Target, a protein-tyrosine-phosphatase from Bacteroidota: MKVLFVCLGNICRSPLAEAIFKEKLRQRGLAKNYVADSCGTSNYNLGDDPDPRTIRSARKNDIPIQHIARQLRDADFEEFDLILAMDANNLRNIQSRTRPEGRSKVKLMRSYDPSGEGDVPDPYYGNEKDFDEVFEILERSVENLIEQLTKTRAKS

Starting binder, a 92-residue minibinder: MSEAERKAEEILEMFLKLARKVYEVEAKEARKRGHVDADAVKRELEDAYEHHIEAVRKFTAPEYHAESERRLKEALEKYLAKVEELRRELGQ

This is the structural model for those sequences.
């Protein structure tokens, strides 16, 4: 199964979600069953590493992170089985690029958040507390996503 | 300058940098191809604008919101106009 995480710039939120997903699958011995990637709706940061504050947040939580920012491509809609938008603006942008039959695979990341739906806030203009909040939201949302995905596979 | 005022200036400066890069990269490629997907570029600029409006509301004091939002909108409209000019330059 192939999962794509999407935000605006692909340096703060979506690379962290990708990294958390990969690490949680590795810890469960499921890494070979899934492919994960991330991208941005904008070309703004093409070729950049994740934000240093994102890297620090990942390191504090023992999450390996390595990614080079890229923009969402039309081919992504065919390649990926699930496309997860960090916020409503990202969702709207992705959906405007999607043929109607492909829209069912595009969902908000926090539709998997057991604590409540909404946006993964953009921490870029914030401080360490804002990056910690993003980590907590992504960690619990991704955990529940994996639980849902592994229940489906266990039934097959 | 207060911390909130500095944050408001930071948000505007970053939006201007982003908008310039989005336009310049697309304009360069569009001139090579001979066409531009103006709606897609405008949507990208509008999405970035909405993100920066949200940042103003979250990270600056209410007394700076109206002026900051006005300046962000003015910058957005400048770049939307540049995209439309590019479309016409290319005969679309």
């Amino acid at each position: 199964m192939k999962v794509l995480f999407v935000c605006l710039g692909n340096i703060c939120r979506s690379p962290l979600a990708e990294a958390i997903f990969k690490e949680k699958l590795r810890q469960r011995g499921l890494a070979k069953n899934y492919v994960a990637d991330s991208c941005g709706t904008s070309n703004y940061n093409l070729g950049d590493d994740p934000d240093p504050r994102t890297i620090r947040s990942a390191r504090k939580n023992d999450i390996p992170i390595q990614h080079i920012a890229r923009q969402l491509r039309d081919a992504d809609f065919e390649e990926f089985d699930l496309i997860l938008a960090m916020d409503a603006n990202n969702l709207r942008n992705i959906q405007s690029r999607t043929r109607p039959e492909g829209r069912s695979k595009v969902k908000l990341m926090r539709s998997y958040d057991p604590s409540g739906e909404g946006d993964v806030p953009d921490p870029y203009y914030g401080n360490e507390k804002d990056f910690d909040e993003v980590f907590e939201i992504l960690e619990r949302s991704v955990e529940n996503l994996i639980e849902q995905l592994t229940k489906t596979r266990a039934k097959s | 300058m207060s911390e909130a005022e500095r944050k408001a200036e930071e948000i505007l400066e970053m939006f201007l940098k982003l908008a310039r890069k989005v336009y310049e990269v697309e304009a360069k490629e569009a001139r090579k191809r001979g066409h531009v997907d103006a709606d897609a570029v405008k949507r990208e600029l509008e999405d970035a604008y909405e993100h920066h409006i949200e940042a103003v509301r979250k990270f600056t004091a209410p007394e700076y919101h109206a002026e900051s939002e006005r300046r962000l909108k003015e910058a957005l409209e400048k770049y939307l106009a540049k995209v439309e000019e590019l479309r016409r330059e290319l005969g679309q």

The site is mostly loops. Binder helix 1 runs past target Y44, Y124 and Y125, while helix 2 meets target L8, N89, R92, N93 and the other side of Y125. All structures and effects here come from a prediction model, and real binding may differ. Each candidate mutates the reference, the best binder so far, and is compared with it.

The first candidate is E44H/A55G. Binder E44 grazes target T41, S42, N43 and Q71, and A55 rests on target Y125. The pair is predicted to be deleterious, with no reliable placement on the target. Glycine may cost both packing and helix stability.

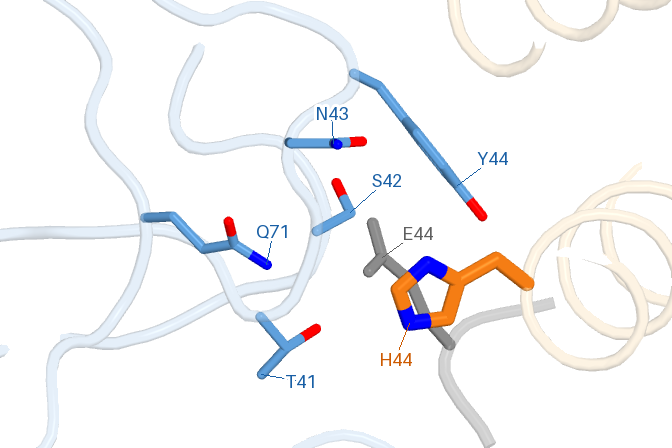
E44H with target T41, S42, N43, Y44 and Q71; close-ups show old side chains in gray, new in orange and target residues in blue. Only one of the repeated predictions is pictured each time, with dashes for its possible hydrogen bonds; only those that persist from model to model count as bonds in the text.

In K7E/E10R/D47N, K7 starts out hydrogen-bonded to the target's Y125 backbone, E10 packs against that tyrosine, and D47 has a salt bridge to target R92 and a hydrogen bond to N93. The candidate comes out behind in the prediction and docks uncertainly. Glutamate cannot donate lysine's hydrogen bond, and asparagine cannot form a salt bridge; either might matter.

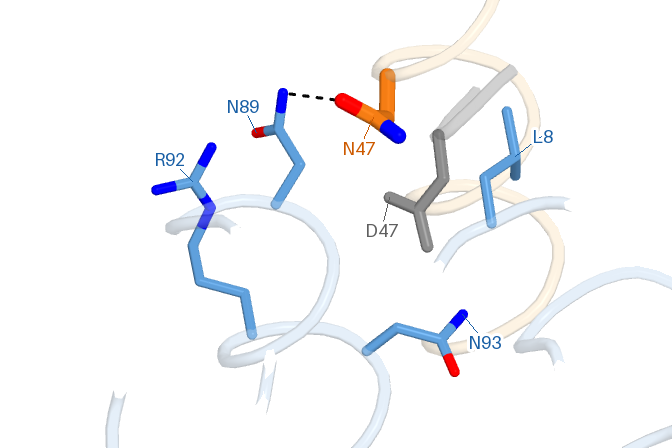
D47N beside target L8, N89, R92 and N93.

E26F/E44K/D47E alters the same two helix 2 acids, along with E26, which has no stable target contact. The prediction is unfavorable and the pose unresolved. Lysine at 44 may be unwelcome near the target's arginines.

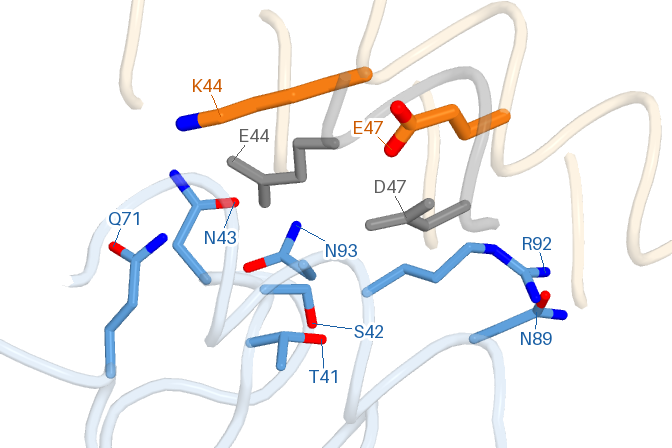
E44K/D47E among target T41, S42, N43, Q71, N89, R92 and N93.

V25I/E50P changes two peripheral residues: V25 brushes target N43, and E50 brushes target N89 and R92. It falls behind, again without a dependable pose. Proline lacks the backbone NH a helix needs, making it the likelier cause.

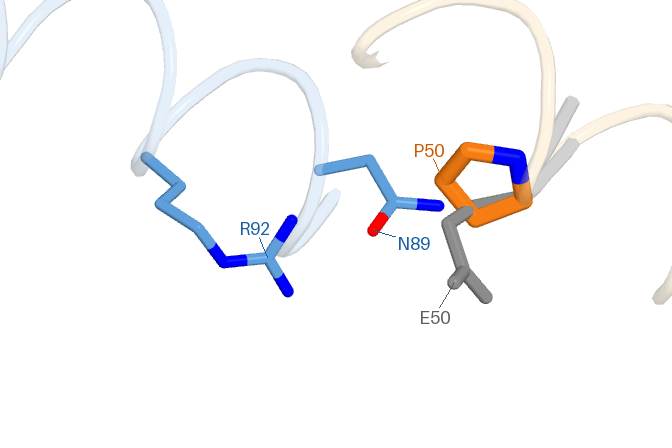
E50P near target N89 and R92.

V25R/E44D/A48L combines the lightly engaged positions 25 and 44 with A48, which makes no lasting contact. The set is predicted to be beneficial and becomes the reference. R25 hydrogen-bonds to the backbone of target N43 and Y44, D44 hydrogen-bonds to target N93 and forms a salt bridge with R97, and L48 packs against target Y44. Binder H51 also gains a hydrogen bond to target N90. All three new side chains find partners, so the credit cannot be divided.

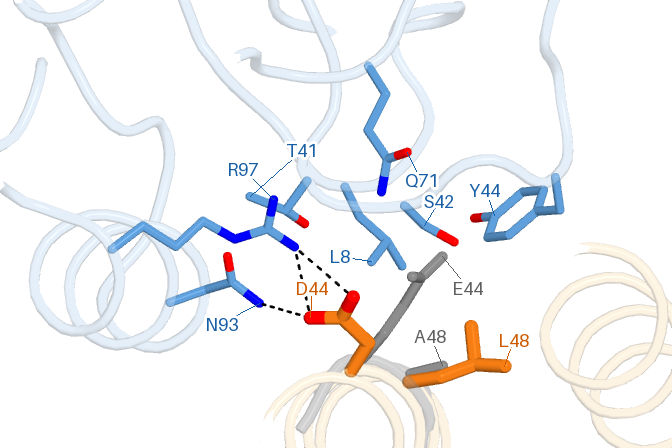
E44D/A48L with target L8, T41, S42, Y44, Q71, N93 and R97.

Next is K21L/D47S/A55L. K21 lies against target Y44 and hydrogen-bonds to its backbone, D47 bonds to target N93, and A55 touches target Y125. The combination is predicted to be deleterious, and no trustworthy complex emerges. Leucine cannot replace lysine's hydrogen bond and may be too bulky at 55.

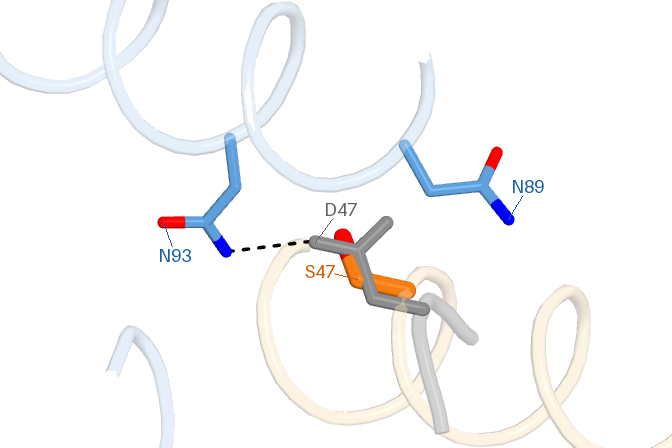
D47S facing target N89 and N93.

L18V/V22A shrinks two residues that pack against target Y44. The predicted effect is neutral, so the reference stays. V18 still reaches the tyrosine, while A22 only skims target N43. New packing by R25 on target L46 and L48 on target L8 may compensate.

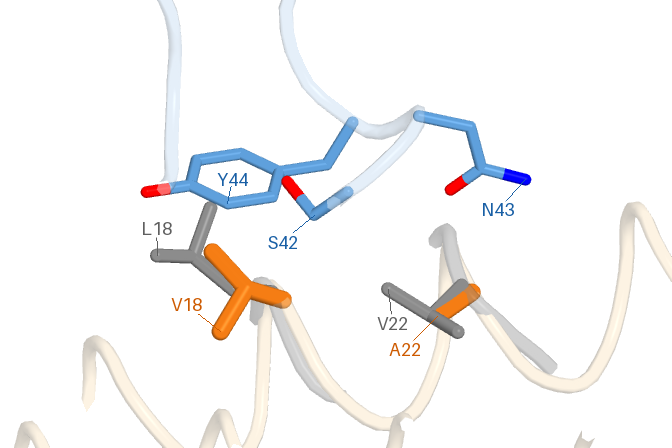
L18V/V22A beside target S42, N43 and Y44.

A19M changes a single residue with no persistent target contact. It comes out ahead in the prediction and is kept. M19 has no steady contact either, although L48 now packs against target L8. The methionine may adjust how the binder's helices sit together, but its contacts do not explain the gain.

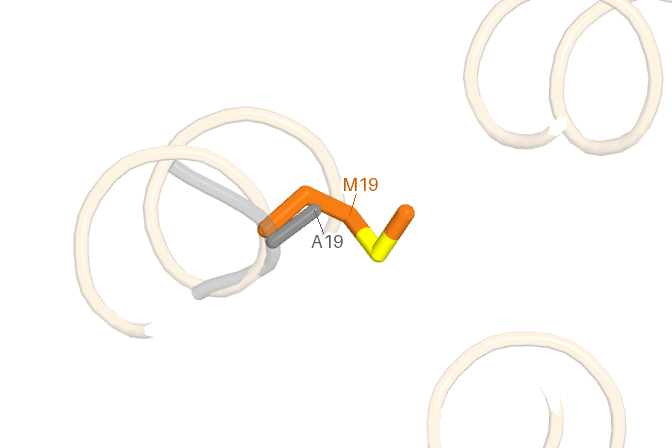
A19M, with no target residue close enough to draw.

K7P/E54Y/A55V revisits two partners of target Y125. It also replaces E54, which hydrogen-bonds to target N89 but lies near the target's acidic D87 and D119. The prediction puts it behind. P7 loses contact, Y54 scarcely reaches target P121, and V55 stays on Y125. Binder D47 also loses a hydrogen bond to target T41, and L48 leaves L8. Lost polar anchors and a proline in helix 1 are plausible causes.

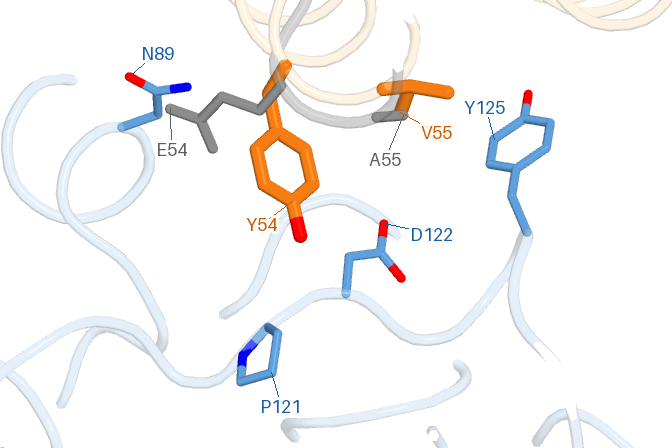
E54Y/A55V with target N89, P121, D122 and Y125.

L18E/E54Q replaces the leucine on target Y44 and the same glutamate at target N89. It is predicted to be neutral and is not adopted. E18 still packs against Y44, presumably through its methylene groups. Q54 only grazes N89, so relief from charge repulsion may offset the lost hydrogen bond.

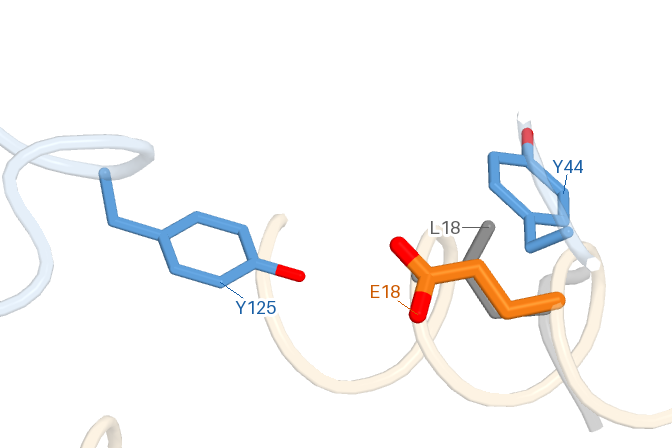
L18E near target Y44 and Y125.

In R43M/D47Y, the outgoing R43 lies against target R97 despite their like charges, and D47 hydrogen-bonds to target T41. The result is predicted to be deleterious. M43 touches target S96, while Y47 packs against target R92 and N93 and bonds to the R92 backbone. The T41 bond disappears, as does binder F59's contact with target D130. The new packing apparently does not repay those losses.

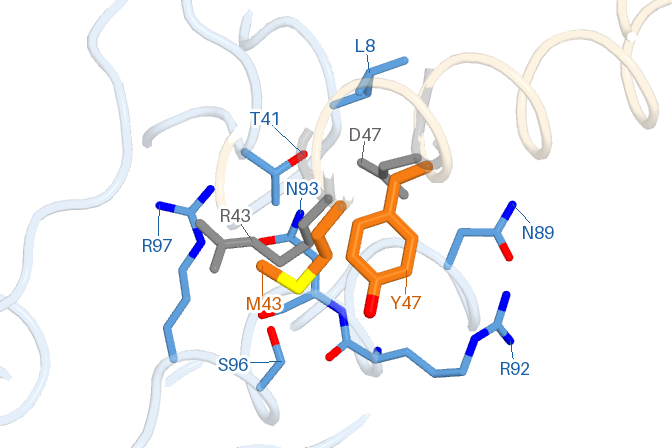
R43M/D47Y amid target L8, T41, N89, R92, N93, S96 and R97.

I11V/L18M concerns I11, against target Y125, and L18, against target Y44. This pair comes out ahead and becomes the reference. V11 keeps its contact, and M18 spans target Y44 and Y124, which may reflect methionine's length and flexibility. Elsewhere, binder R43 gains target S96, while L48 leaves Y44 and F59 leaves D130.

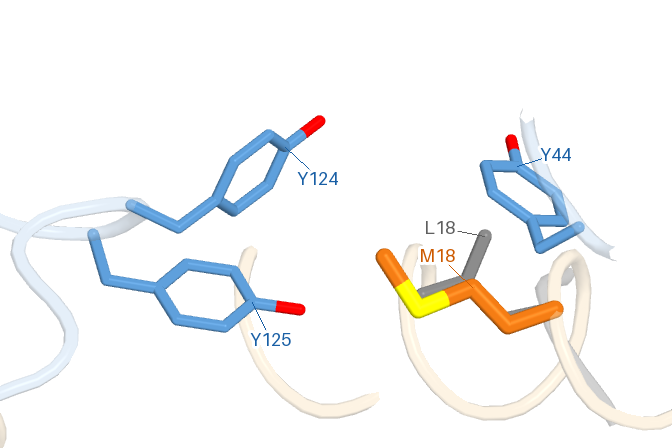
L18M with target Y44, Y124 and Y125.

D47R/L48I swaps the aspartate bonded to target T41 and the leucine on target L8. It is predicted to be strongly deleterious. R47 presses against target N93 and the like-charged R92, and I48 barely reaches L8. Binder M18 loses target Y124 and R43 loses S96. Repulsion and looser packing probably outweigh the gains, which include a hydrogen bond from H51 to target D122.

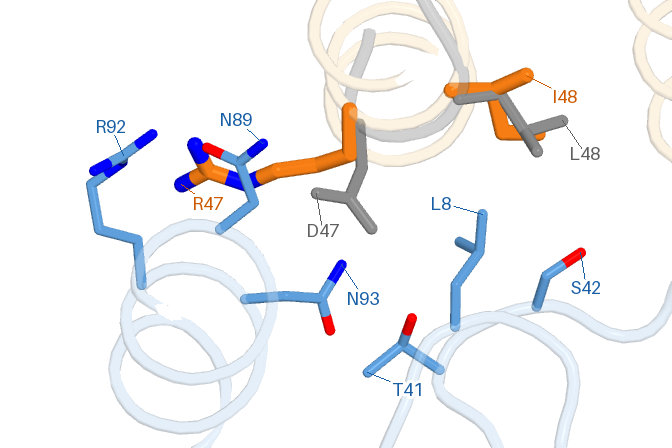
D47R/L48I among target L8, T41, S42, N89, R92 and N93.

E50I/E54D centers on target N89, which E50 brushes and E54 hydrogen-bonds to. The change is predicted to be beneficial and is carried forward. I50 packs against N89, and D54 preserves the bond with a shorter side chain. A snugger fit here may outweigh the loss of binder R25's bond to target Y44 and R43's contacts with target S96.

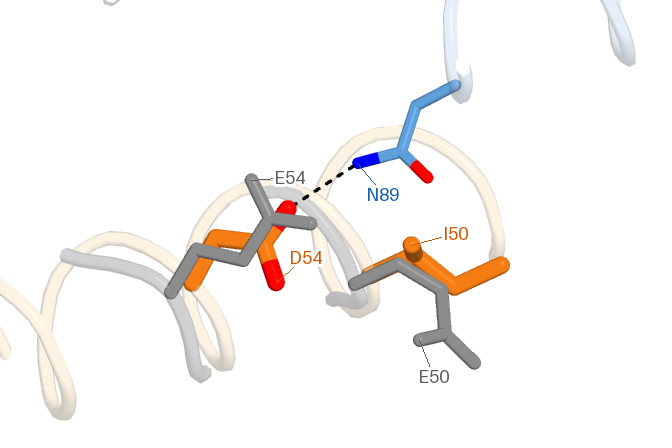
E50I/E54D around target N89.

K7E/D47N removes the lysine that packs on target Y125 and bonds to its backbone, and the charge of the aspartate at target T41. It comes out behind in the prediction. N47 keeps the T41 bond, whereas E7 has no stable contact. That points toward position 7, though the charge at 47 could matter too.

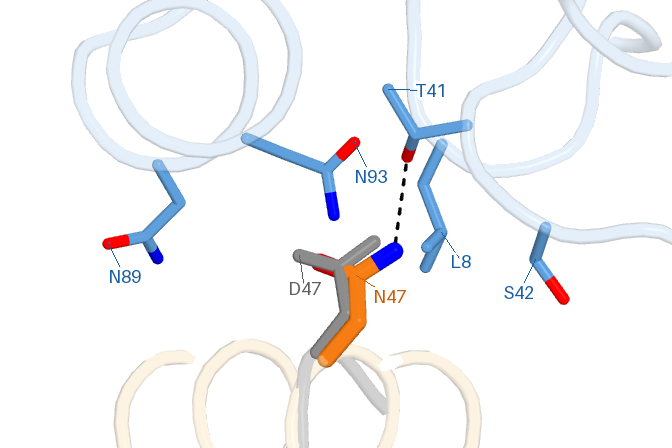
D47N with target L8, T41, S42, N89 and N93.

With R25E/H52F, the old R25 bonds to the target's N43 backbone and packs on L46, and H52 both packs against and hydrogen-bonds to target Y125. The candidate falls far behind. E25 only skims N43, and F52 keeps the packing but cannot form the bond. Binder M18, V22 and E26 lose target Y124, Y44 and N43 respectively, suggesting that helix 1 has loosened.

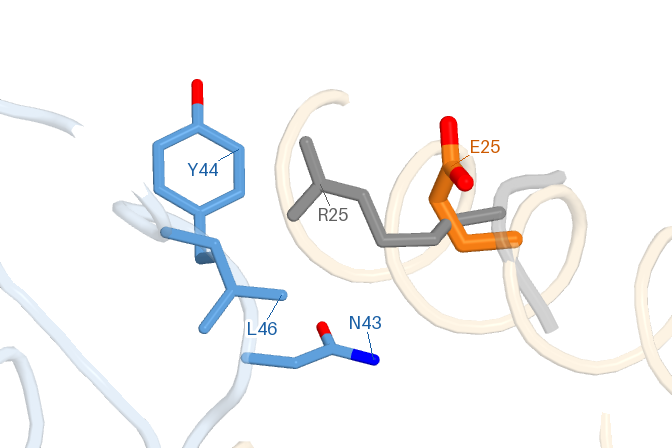
R25E beside target N43, Y44 and L46.

K7L/A55P/F59T changes three residues surrounding target Y125, with F59 also covering target G126. The predicted effect is strongly deleterious. L7 and T59 make no lasting contact, P55 still touches Y125, and binder D54 loses its bond to target N89. The tyrosine loses much of its enclosure, and proline probably distorts helix 2.

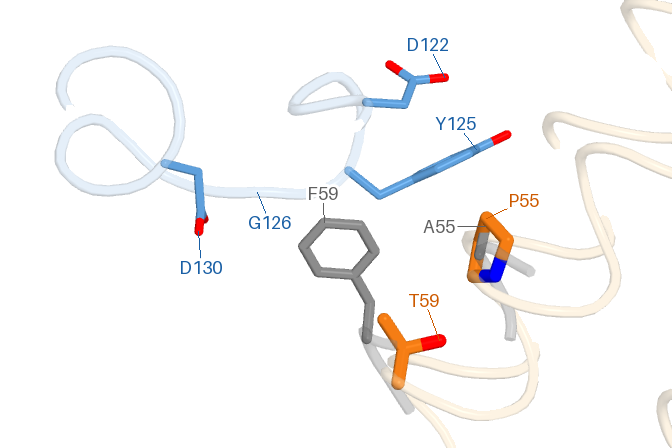
A55P/F59T near target D122, Y125, G126 and D130.

The best design carries I11V/L18M/A19M/V25R/E44D/A48L/E50I/E54D. It comes out far ahead of the start in the prediction, with a confidently modelled interface.

Final binder: MSEAERKAEEVLEMFLKMMRKVYEREAKEARKRGHVDADAVKRDLEDLYIHHIDAVRKFTAPEYHAESERRLKEALEKYLAKVEELRRELGQ

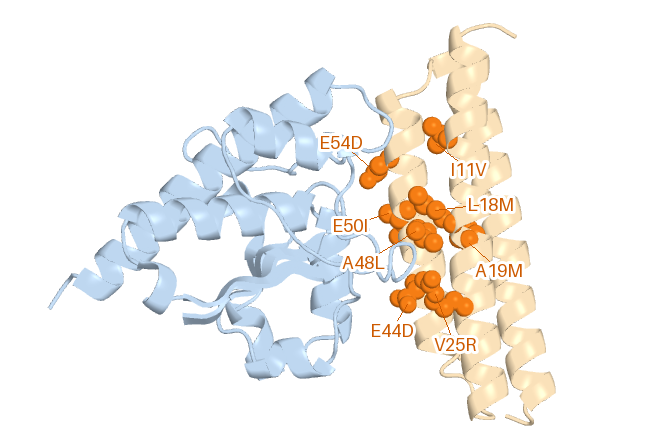
The final complex, with the target pale blue, the binder pale orange and side chains that differ from the start as orange spheres.

The predictions favor enclosing target Y125 with hydrogen-bonding K7 and H52, nonpolar V11, M14 and F59, and a small A55. At target Y44, they favor K21 and V22 alongside M18, which also reaches Y124, although position 18 tolerates other side chains. Binder R25 and E26 supply hydrogen bonds to target N43.

Along helix 2, the favored binder places short acids at 44, 47 and 54, serving target Q71 and R97, T41, and N89 respectively. L48 and H51 cover target L8, H51 bonds to N90, and I50 packs against N89. Methionine is favored at 19, away from the interface.

The predictions argue against helical prolines, positive charge at 44 or 47, and giving up the hydrogen bonds at 7, 25 or 52. Every candidate replacing K7, D47 or A55 falls behind, but each carries other mutations, so these individual preferences remain inferences.